User: The target is the flagellar protein FliJ from Eubacteriales, possibly just one domain of it. Where does this 82-residue minibinder sit on it?

Target sequence: MAKFRYRMQNILDIKEKMENQAKTAYGMANAKLAAEQQKLQDILIRRAGYESKARELVSGSINVLEIRECRKAIDVLKSKQRSQMMNVHAAERDVELARKQLNEAMVERKTHEKLKEKAFEEFKQELLHEESKEIDELVSYTYHDNGQRS

Starting binder: SARLAHVRLRYALRAELVAAASRSLKEVEEALRQLPPSKTALRRHNEKEKALYRKIMAEERAEMAQDEKEIRELEREERESQ

In silico complex, binder last:
């Protein structure tokens, strides 16, 4: 009895592993992005607090030292904000790269699945052709003995 | 680093892919040696598979070479940051 054997099954299995690894990398990249976004939000909250304090200090009795120290804190947070924005942008690029790599791995896996489907259909057609040939030979032999030909 | 671990795993999976394709190539070459010349359709199918395995191996080896370069760069960066 003929059996279908797909020689590329090990290749398909490895392509599935690569897709799963790309999924994990995509998840890790998204988690990193979320963490960097949280750090940026924390900086923005702290800066807003100092900016609010600076507005209060200017509207009341003016203390030049307090105003100067508050502006100094704002300037430090502005520098941290710029640096952290770059970290967020780098994490965004990493997410985009990981998504692209996942999409490529998915396409490659699907391509190999289609190749398996085509290989199975070709196997079935060849098997049916060989069975039809055997039946035709048997029928021809039978009618030859009866003096008729088909 | 997480990137270094990711690229190392990707390299290892590609090496497995090359090994699997090499084993499948040997199987199809043996099948072609045993097929009679009159089985033209089966021979053509196996020749297409043989070409595909060779293409897979060549493409994955090229990607592995790029992964090796990235691994060396990431390892250098880790040494310099210590």
């Amino acid at each position: 009895m003929a059996k279908f054997r797909y020689r590329m099954q090990n290749i398909l299995d490895i392509k599935e592993k690569m897709e799963n690894q790309a999924k994990t990398a995509y998840g890790m990249a998204n988690a990193k992005l979320a963490a960097e976004q949280q750090k940026l939000q924390d900086i923005l909250i702290r800066r807003a607090g100092y900016e609010s304090k600076a507005r209060e200090l200017v509207s009341g009795s003016i203390n030049v030292l307090e105003i100067r120290e508050c502006r100094k804190a704002i300037d430090v947070l502005k520098s941290k904000q710029r640096s952290q924005m770059m970290n967020v942008h780098a994490a965004e690029r990493d997410v985009e790269l990981a998504r692209k790599q996942l999409n490529e791995a998915m396409v490659e896996r699907k391509t190999h699945e289609k190749l398996k489907e085509k290989a199975f259909e070709e196997f079935k057609q060849e098997l049916l052709h060989e069975e039809s040939k055997e039946i035709d030979e048997l029928v021809s032999y039978t009618y030859h003995d009866n003096g008729q030909r088909s | 680093s997480a990137r270094l671990a990711h690229v190392r795993l990707r390299y290892a999976l590609r090496a497995e892919l090359v090994a699997a394709a090499s084993r499948s190539l040997k199987e199809v070459e043996e099948a072609l040696r045993q097929l009679p010349p009159s089985k033209t359709a089966l021979r053509r199918h196996n020749e297409k598979e043989k070409a595909l395995y060779r293409k897979i191996m060549a493409e994955e080896r090229a990607e592995m070479a790029q992964d090796e370069k990235e691994i060396r760069e990431l390892e250098r960066e880790e040494r310099e940051s210590q």

Expert: Two binder helices lie mainly against the target's loop residues R7 and M8 and the helical stretch from I11 to Q21, a mix of charged, polar and nonpolar side chains. Every structure and outcome here is computed by a prediction model, not measured in an assay.

User: What happens with V28A in the binder's first helix, together with K39R in its loop?

Expert: The variant ranks about level with the start, which remains the parent sequence, the design that further substitutions build on. Binder V28 rests against target R7, which the shorter alanine only grazes. Binder K39 brushes target E130, while the arginine finds no lasting partner.

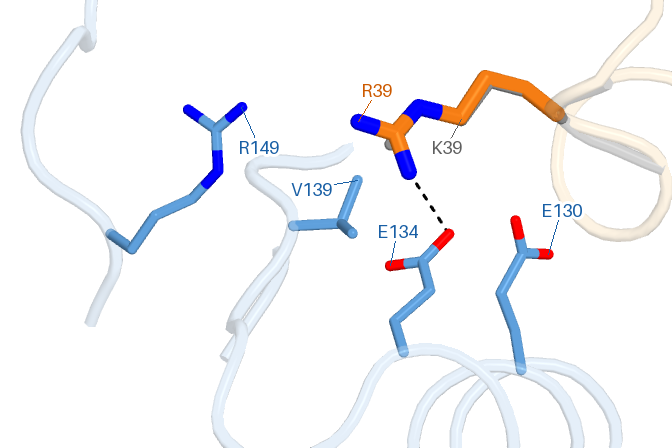
K39R near target E130 and E134, with the earlier binder overlaid on the new pose, the old side chain gray, the new one orange and target residues blue. Each close-up shows one of several predicted models, with close polar atoms joined by dashes; only those that persist from model to model count as bonds in the text.

User: And K39R alone?

Expert: It ranks lower and is dropped. The arginine now forms a salt bridge with target E130, which the lysine hardly reaches. That looks favorable, so the contacts don't explain the result.

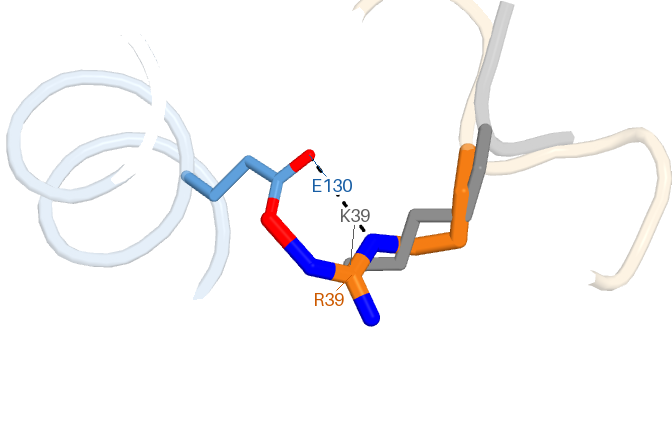
K39R beside target E130.

User: What about S24N, in the first helix?

Expert: This is predicted to strengthen binding, and it joins the parent sequence. Serine hydrogen-bonds to the backbone of target R7. Asparagine keeps that bond, packs against R7 and adds a hydrogen bond to target N10, probably because its amide reaches farther and offers both a donor and an acceptor. Binder A20 also settles against N10, although binder N46 loses its hydrogen bond to R7.

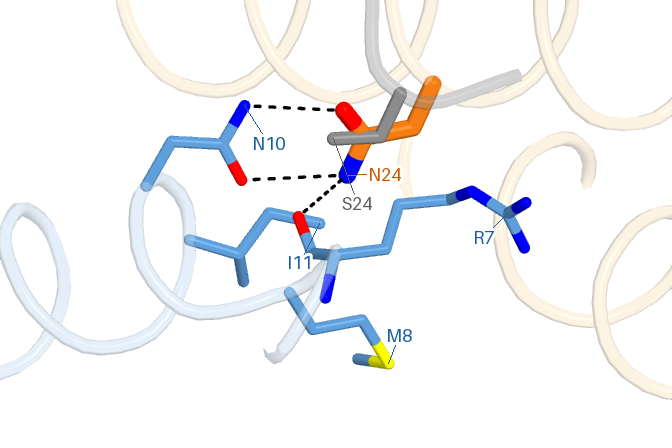
S24N among target R7, M8, N10 and I11.

User: How do E16I and N24K fare, both in that helix?

Expert: They rank far lower and are discarded. In the parent sequence, binder E16 lies against target I14, and binder N24 links target R7 and N10. The variant cannot be placed reliably, so its contacts are unknown. Lysine might be repelled by R7, but the two substitutions' effects can't be separated.

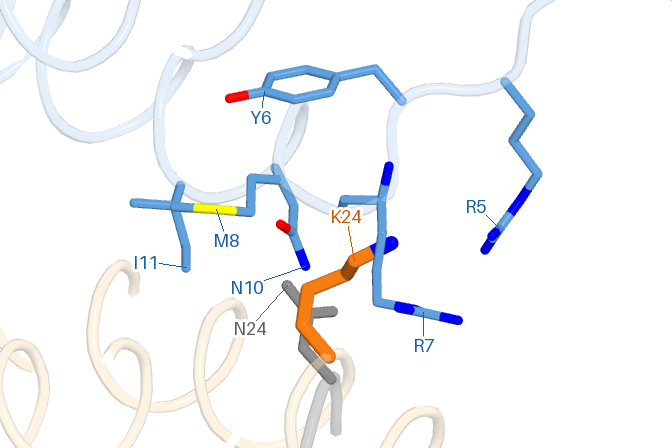
N24K near target R7 and N10, with the variant overlaid on the earlier pose.

User: What about V28Q with I56V, one in each helix?

Expert: The modelled interaction gets weaker, so neither is kept. Glutamine trades valine's packing against target R7 for a hydrogen bond, and shortening binder I56 removes faint contacts with target I11 and H112. Binder E27 loses its salt bridge to R7, binder N24 its packing there, and binder A20 its contact with target N10. The new bond may not repay that disruption, though either substitution could be responsible.

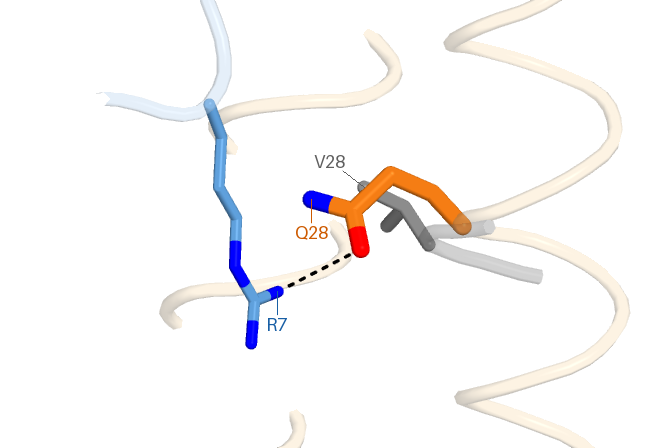
V28Q beside target R7.

User: And A31E, farther along the first helix?

Expert: Predicted binding is essentially unchanged, and alanine stays. It has no regular target partner, whereas glutamate forms a salt bridge with target R7. Meanwhile binder H6 stops packing against target Q21. Since R7 already has acidic partners, another may add little.

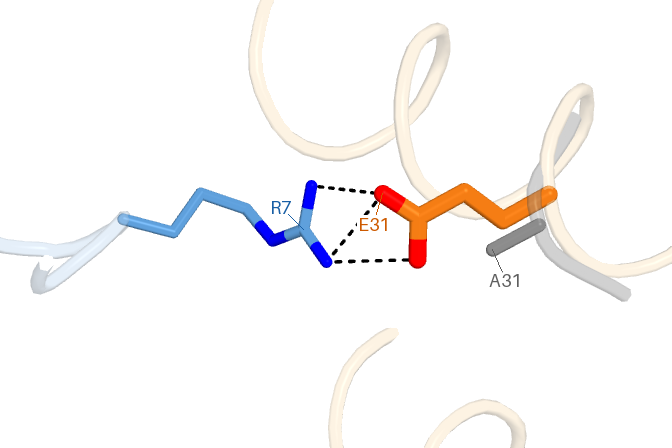
A31E beside target R7.

User: What does L9G do in the first helix?

Expert: It leaves the rank about the same and isn't adopted. Leucine lies against target Q21, while glycine, with no side chain, scarcely meets it. This suggests that the leucine's contact contributes little.

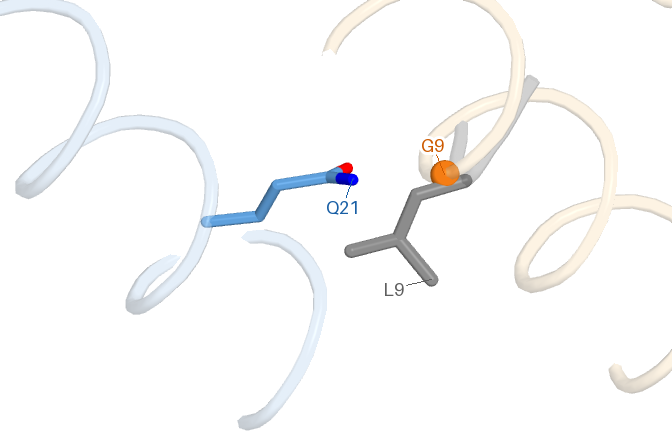
L9G beside target Q21.

User: How about A20M, in the middle of that helix?

Expert: The variant ranks far lower, so alanine remains. Both side chains pack against target N10, and binder N46 even regains its hydrogen bond to target R7. The contacts don't account for the drop, though methionine may be too bulky for this spot.

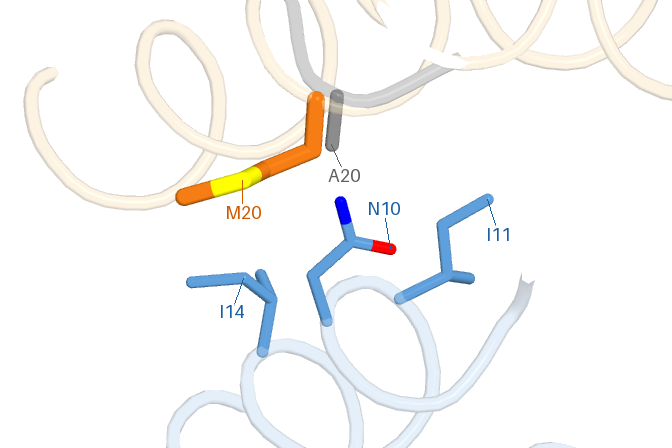
A20M near target N10, I11 and I14.

User: What about H6N in the first helix with E59M in the second?

Expert: The modelled interaction gets stronger, and both enter the parent sequence. Like histidine, asparagine hydrogen-bonds to target Q21 and packs against Q21 and A25, but it also meets target M28. Binder R3 gains a salt bridge to target D94, and binder R10 comes to rest on Q21. Neither residue at binder position 59 holds a target contact. The smaller amide may let the first helix seat better, but neither substitution is tested alone.

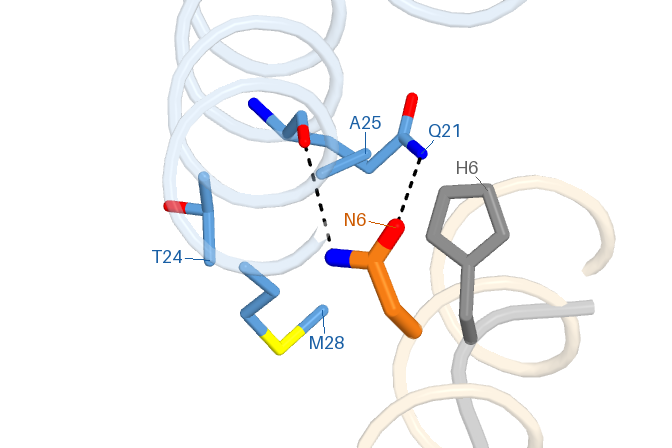
H6N among target Q21, T24, A25 and M28.

User: And A2L, at the start of the first helix?

Expert: It is predicted to weaken binding and is left out. Leucine packs against target M28, which alanine only skims, but binder N6 loses contact with target A25. The added bulk may nudge this end of the helix out of position.

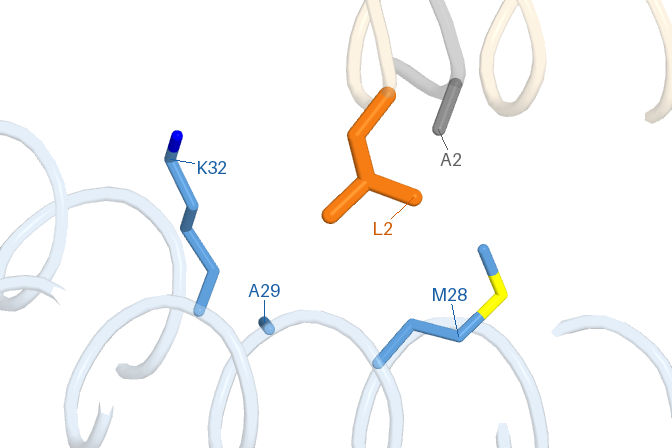
A2L near target M28, A29 and K32, with the earlier binder overlaid on the new pose.

User: What follows from R10E and L13H, also in the first helix?

Expert: The pair ranks lower and is not retained. Arginine's packing against target Q21 gives way to glancing contacts with target Q21 and Q101. Histidine, like leucine, lies against target K17 and M18, though it is more polar. Binder E16 gains a salt bridge to K17, but binder R3 loses its bridge to target D94, and binder N6 its packing against target Q21 and A25. Together the substitutions seem to loosen this end of the interface.

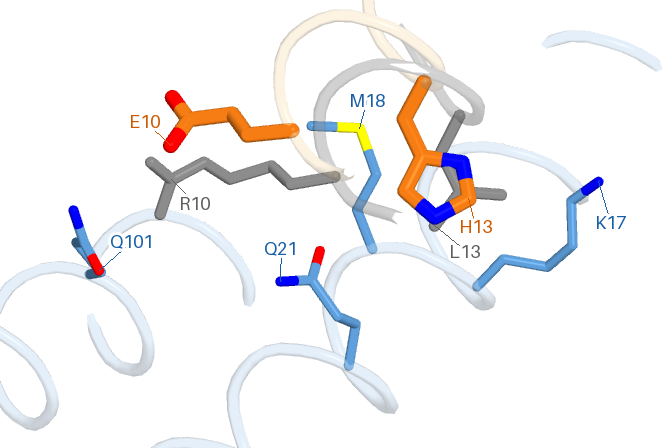
R10E and L13H near target K17, M18, Q21 and Q101.

User: How does N6E do alongside E49Q in the second helix?

Expert: The modelled interaction gets much weaker, and the parent sequence stands. Glutamate at binder position 6 keeps only the contact with target A25, losing Q21 and M28. Neutral glutamine at binder position 49 gives up both the salt bridge and the packing with target R7. Binder R3 and R10 lose their partners too, and binder N24 no longer packs against R7. Disturbing both ends of the site may explain the size of the loss.

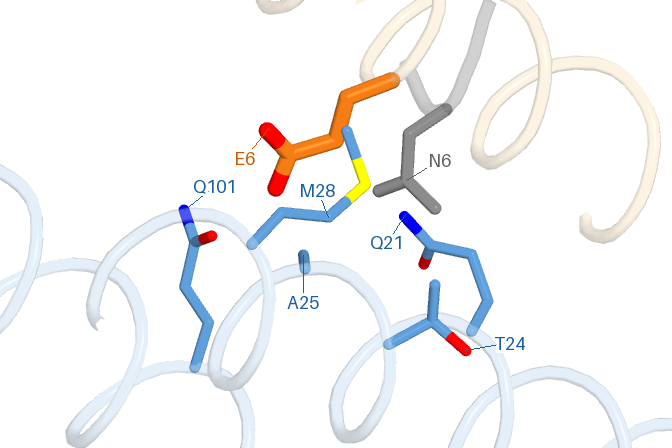
N6E near target Q21, A25 and M28.

User: What about V28I?

Expert: There is no appreciable change in rank, so valine stays. Isoleucine makes only slight contact with target R7, where valine packs. The salt bridge from binder R3 to target D94 also disappears, suggesting that it is dispensable.

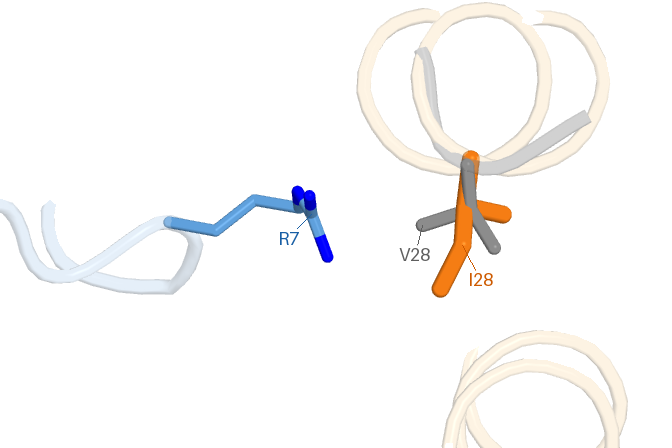
V28I beside target R7.

User: And A41F with E60L, both in the second helix?

Expert: Binding is predicted to weaken, and neither is carried forward. Phenylalanine reaches target E126 from a previously unengaged position. Leucine removes binder E60's unfavorable closeness to target E108, but also its salt bridge with target K15. Binder E16 gains a salt bridge to target K17 and binder A20 a backbone hydrogen bond to target N10, while binder R3 and N6 let go of target D94 and Q21, respectively. Losing the K15 pairing may matter, but this variant doesn't isolate it.

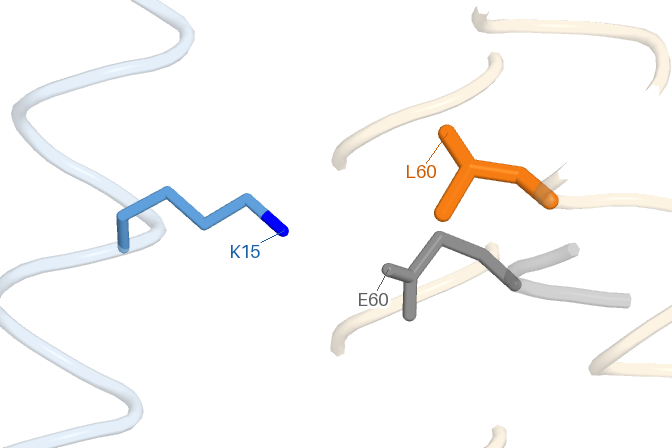
E60L beside target K15.

User: What does Y53W do in the second helix?

Expert: It ranks lower, so tyrosine is kept. Either ring sits against target R7, M8 and I11. With tryptophan, binder A41, L42 and R44 pick up target E130, F123 and E126, respectively, while binder N6 loses packing with target Q21 and M28, and binder R10 with Q21. The larger ring may tilt the binder away from that patch.

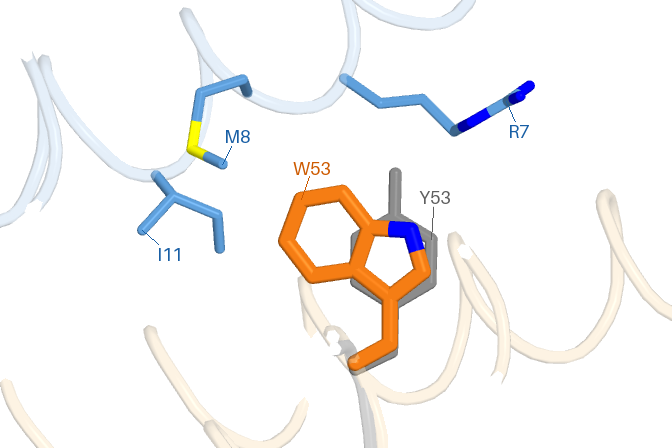
Y53W against target R7, M8 and I11, with the earlier binder overlaid on the new pose.

User: And tryptophan in the first helix, as V28W?

Expert: The modelled interaction weakens, and valine remains. Tryptophan still packs against target R7, but binder N24 loses both its packing there and its hydrogen bond to the R7 backbone. Binder R3 also parts from target D94. The large ring probably interferes with the asparagine's fit.

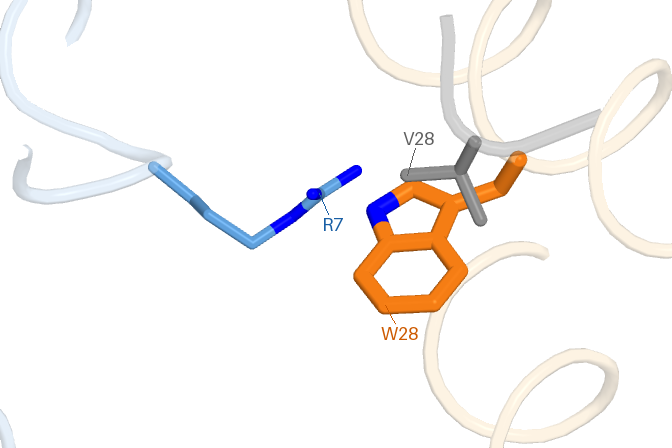
V28W beside target R7.

User: What if N24S restores the original serine?

Expert: That variant ranks lower, so asparagine stays. Serine here only brushes target R7, without asparagine's hydrogen bonds to target R7 and N10. Binder A20 and N6 also lose their packing against target N10 and A25, respectively. This agrees with the earlier predicted gain from S24N.

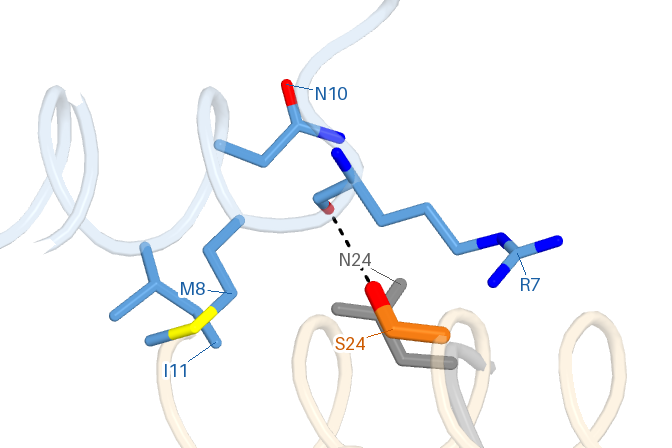
N24S among target R7, M8, N10 and I11.

User: How about L17W with N24I, in the first helix?

Expert: Together they rank far lower and are set aside. Binder L17 normally nestles against target I11, I14 and K15, while binder N24 bonds to target R7 and N10. No trustworthy arrangement emerges for the variant. Tryptophan may overfill leucine's space, and isoleucine's side chain cannot hydrogen-bond, so either could contribute.

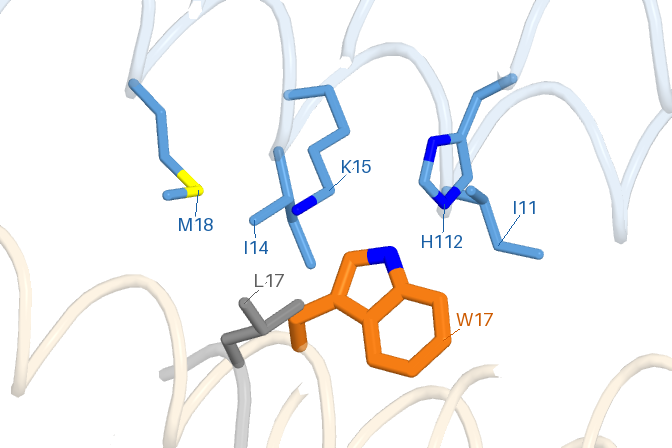
L17W near target I11, I14, K15 and M18.

User: Which design ranks highest overall?

Expert: The one carrying H6N, S24N and E59M, which ranks far higher than the start and has a confidently predicted interface.

Final binder: SARLANVRLRYALRAELVAAASRNLKEVEEALRQLPPSKTALRRHNEKEKALYRKIMAMERAEMAQDEKEIRELEREERESQ

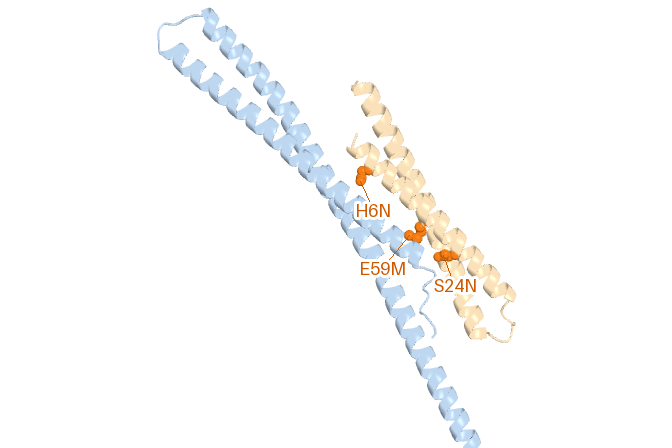
The whole final complex, with the target pale blue, the binder pale orange and side chains that differ from the start as orange spheres.

User: What does this target want from a binder?

Expert: The predictions favor surrounding target R7 without crowding it. The clearest evidence is for asparagine at binder position 24, bonding to the R7 backbone and target N10. Acidic binder E27 and E49 pair with R7, a modest nonpolar side chain such as valine or isoleucine suits position 28, and tyrosine is preferred to tryptophan at 53.

Along the target helix, the best design keeps a small alanine at binder position 20, leucines at 13 and 17 against the stretch from target I11 to M18, and glutamate at 60 opposite target K15. Asparagine at binder position 6 engages target Q21, A25 and M28. Support for positions 6, 13, 17, 49 and 60 comes only from paired substitutions, and position 27 is untested.

The predictions argue against extra bulk at binder positions 2, 20 and 53, tryptophan at 28, and replacing the asparagine at 24. Added salt bridges from positions 31 and 39 bring no predicted gain, so a new contact alone is no guarantee of a better design.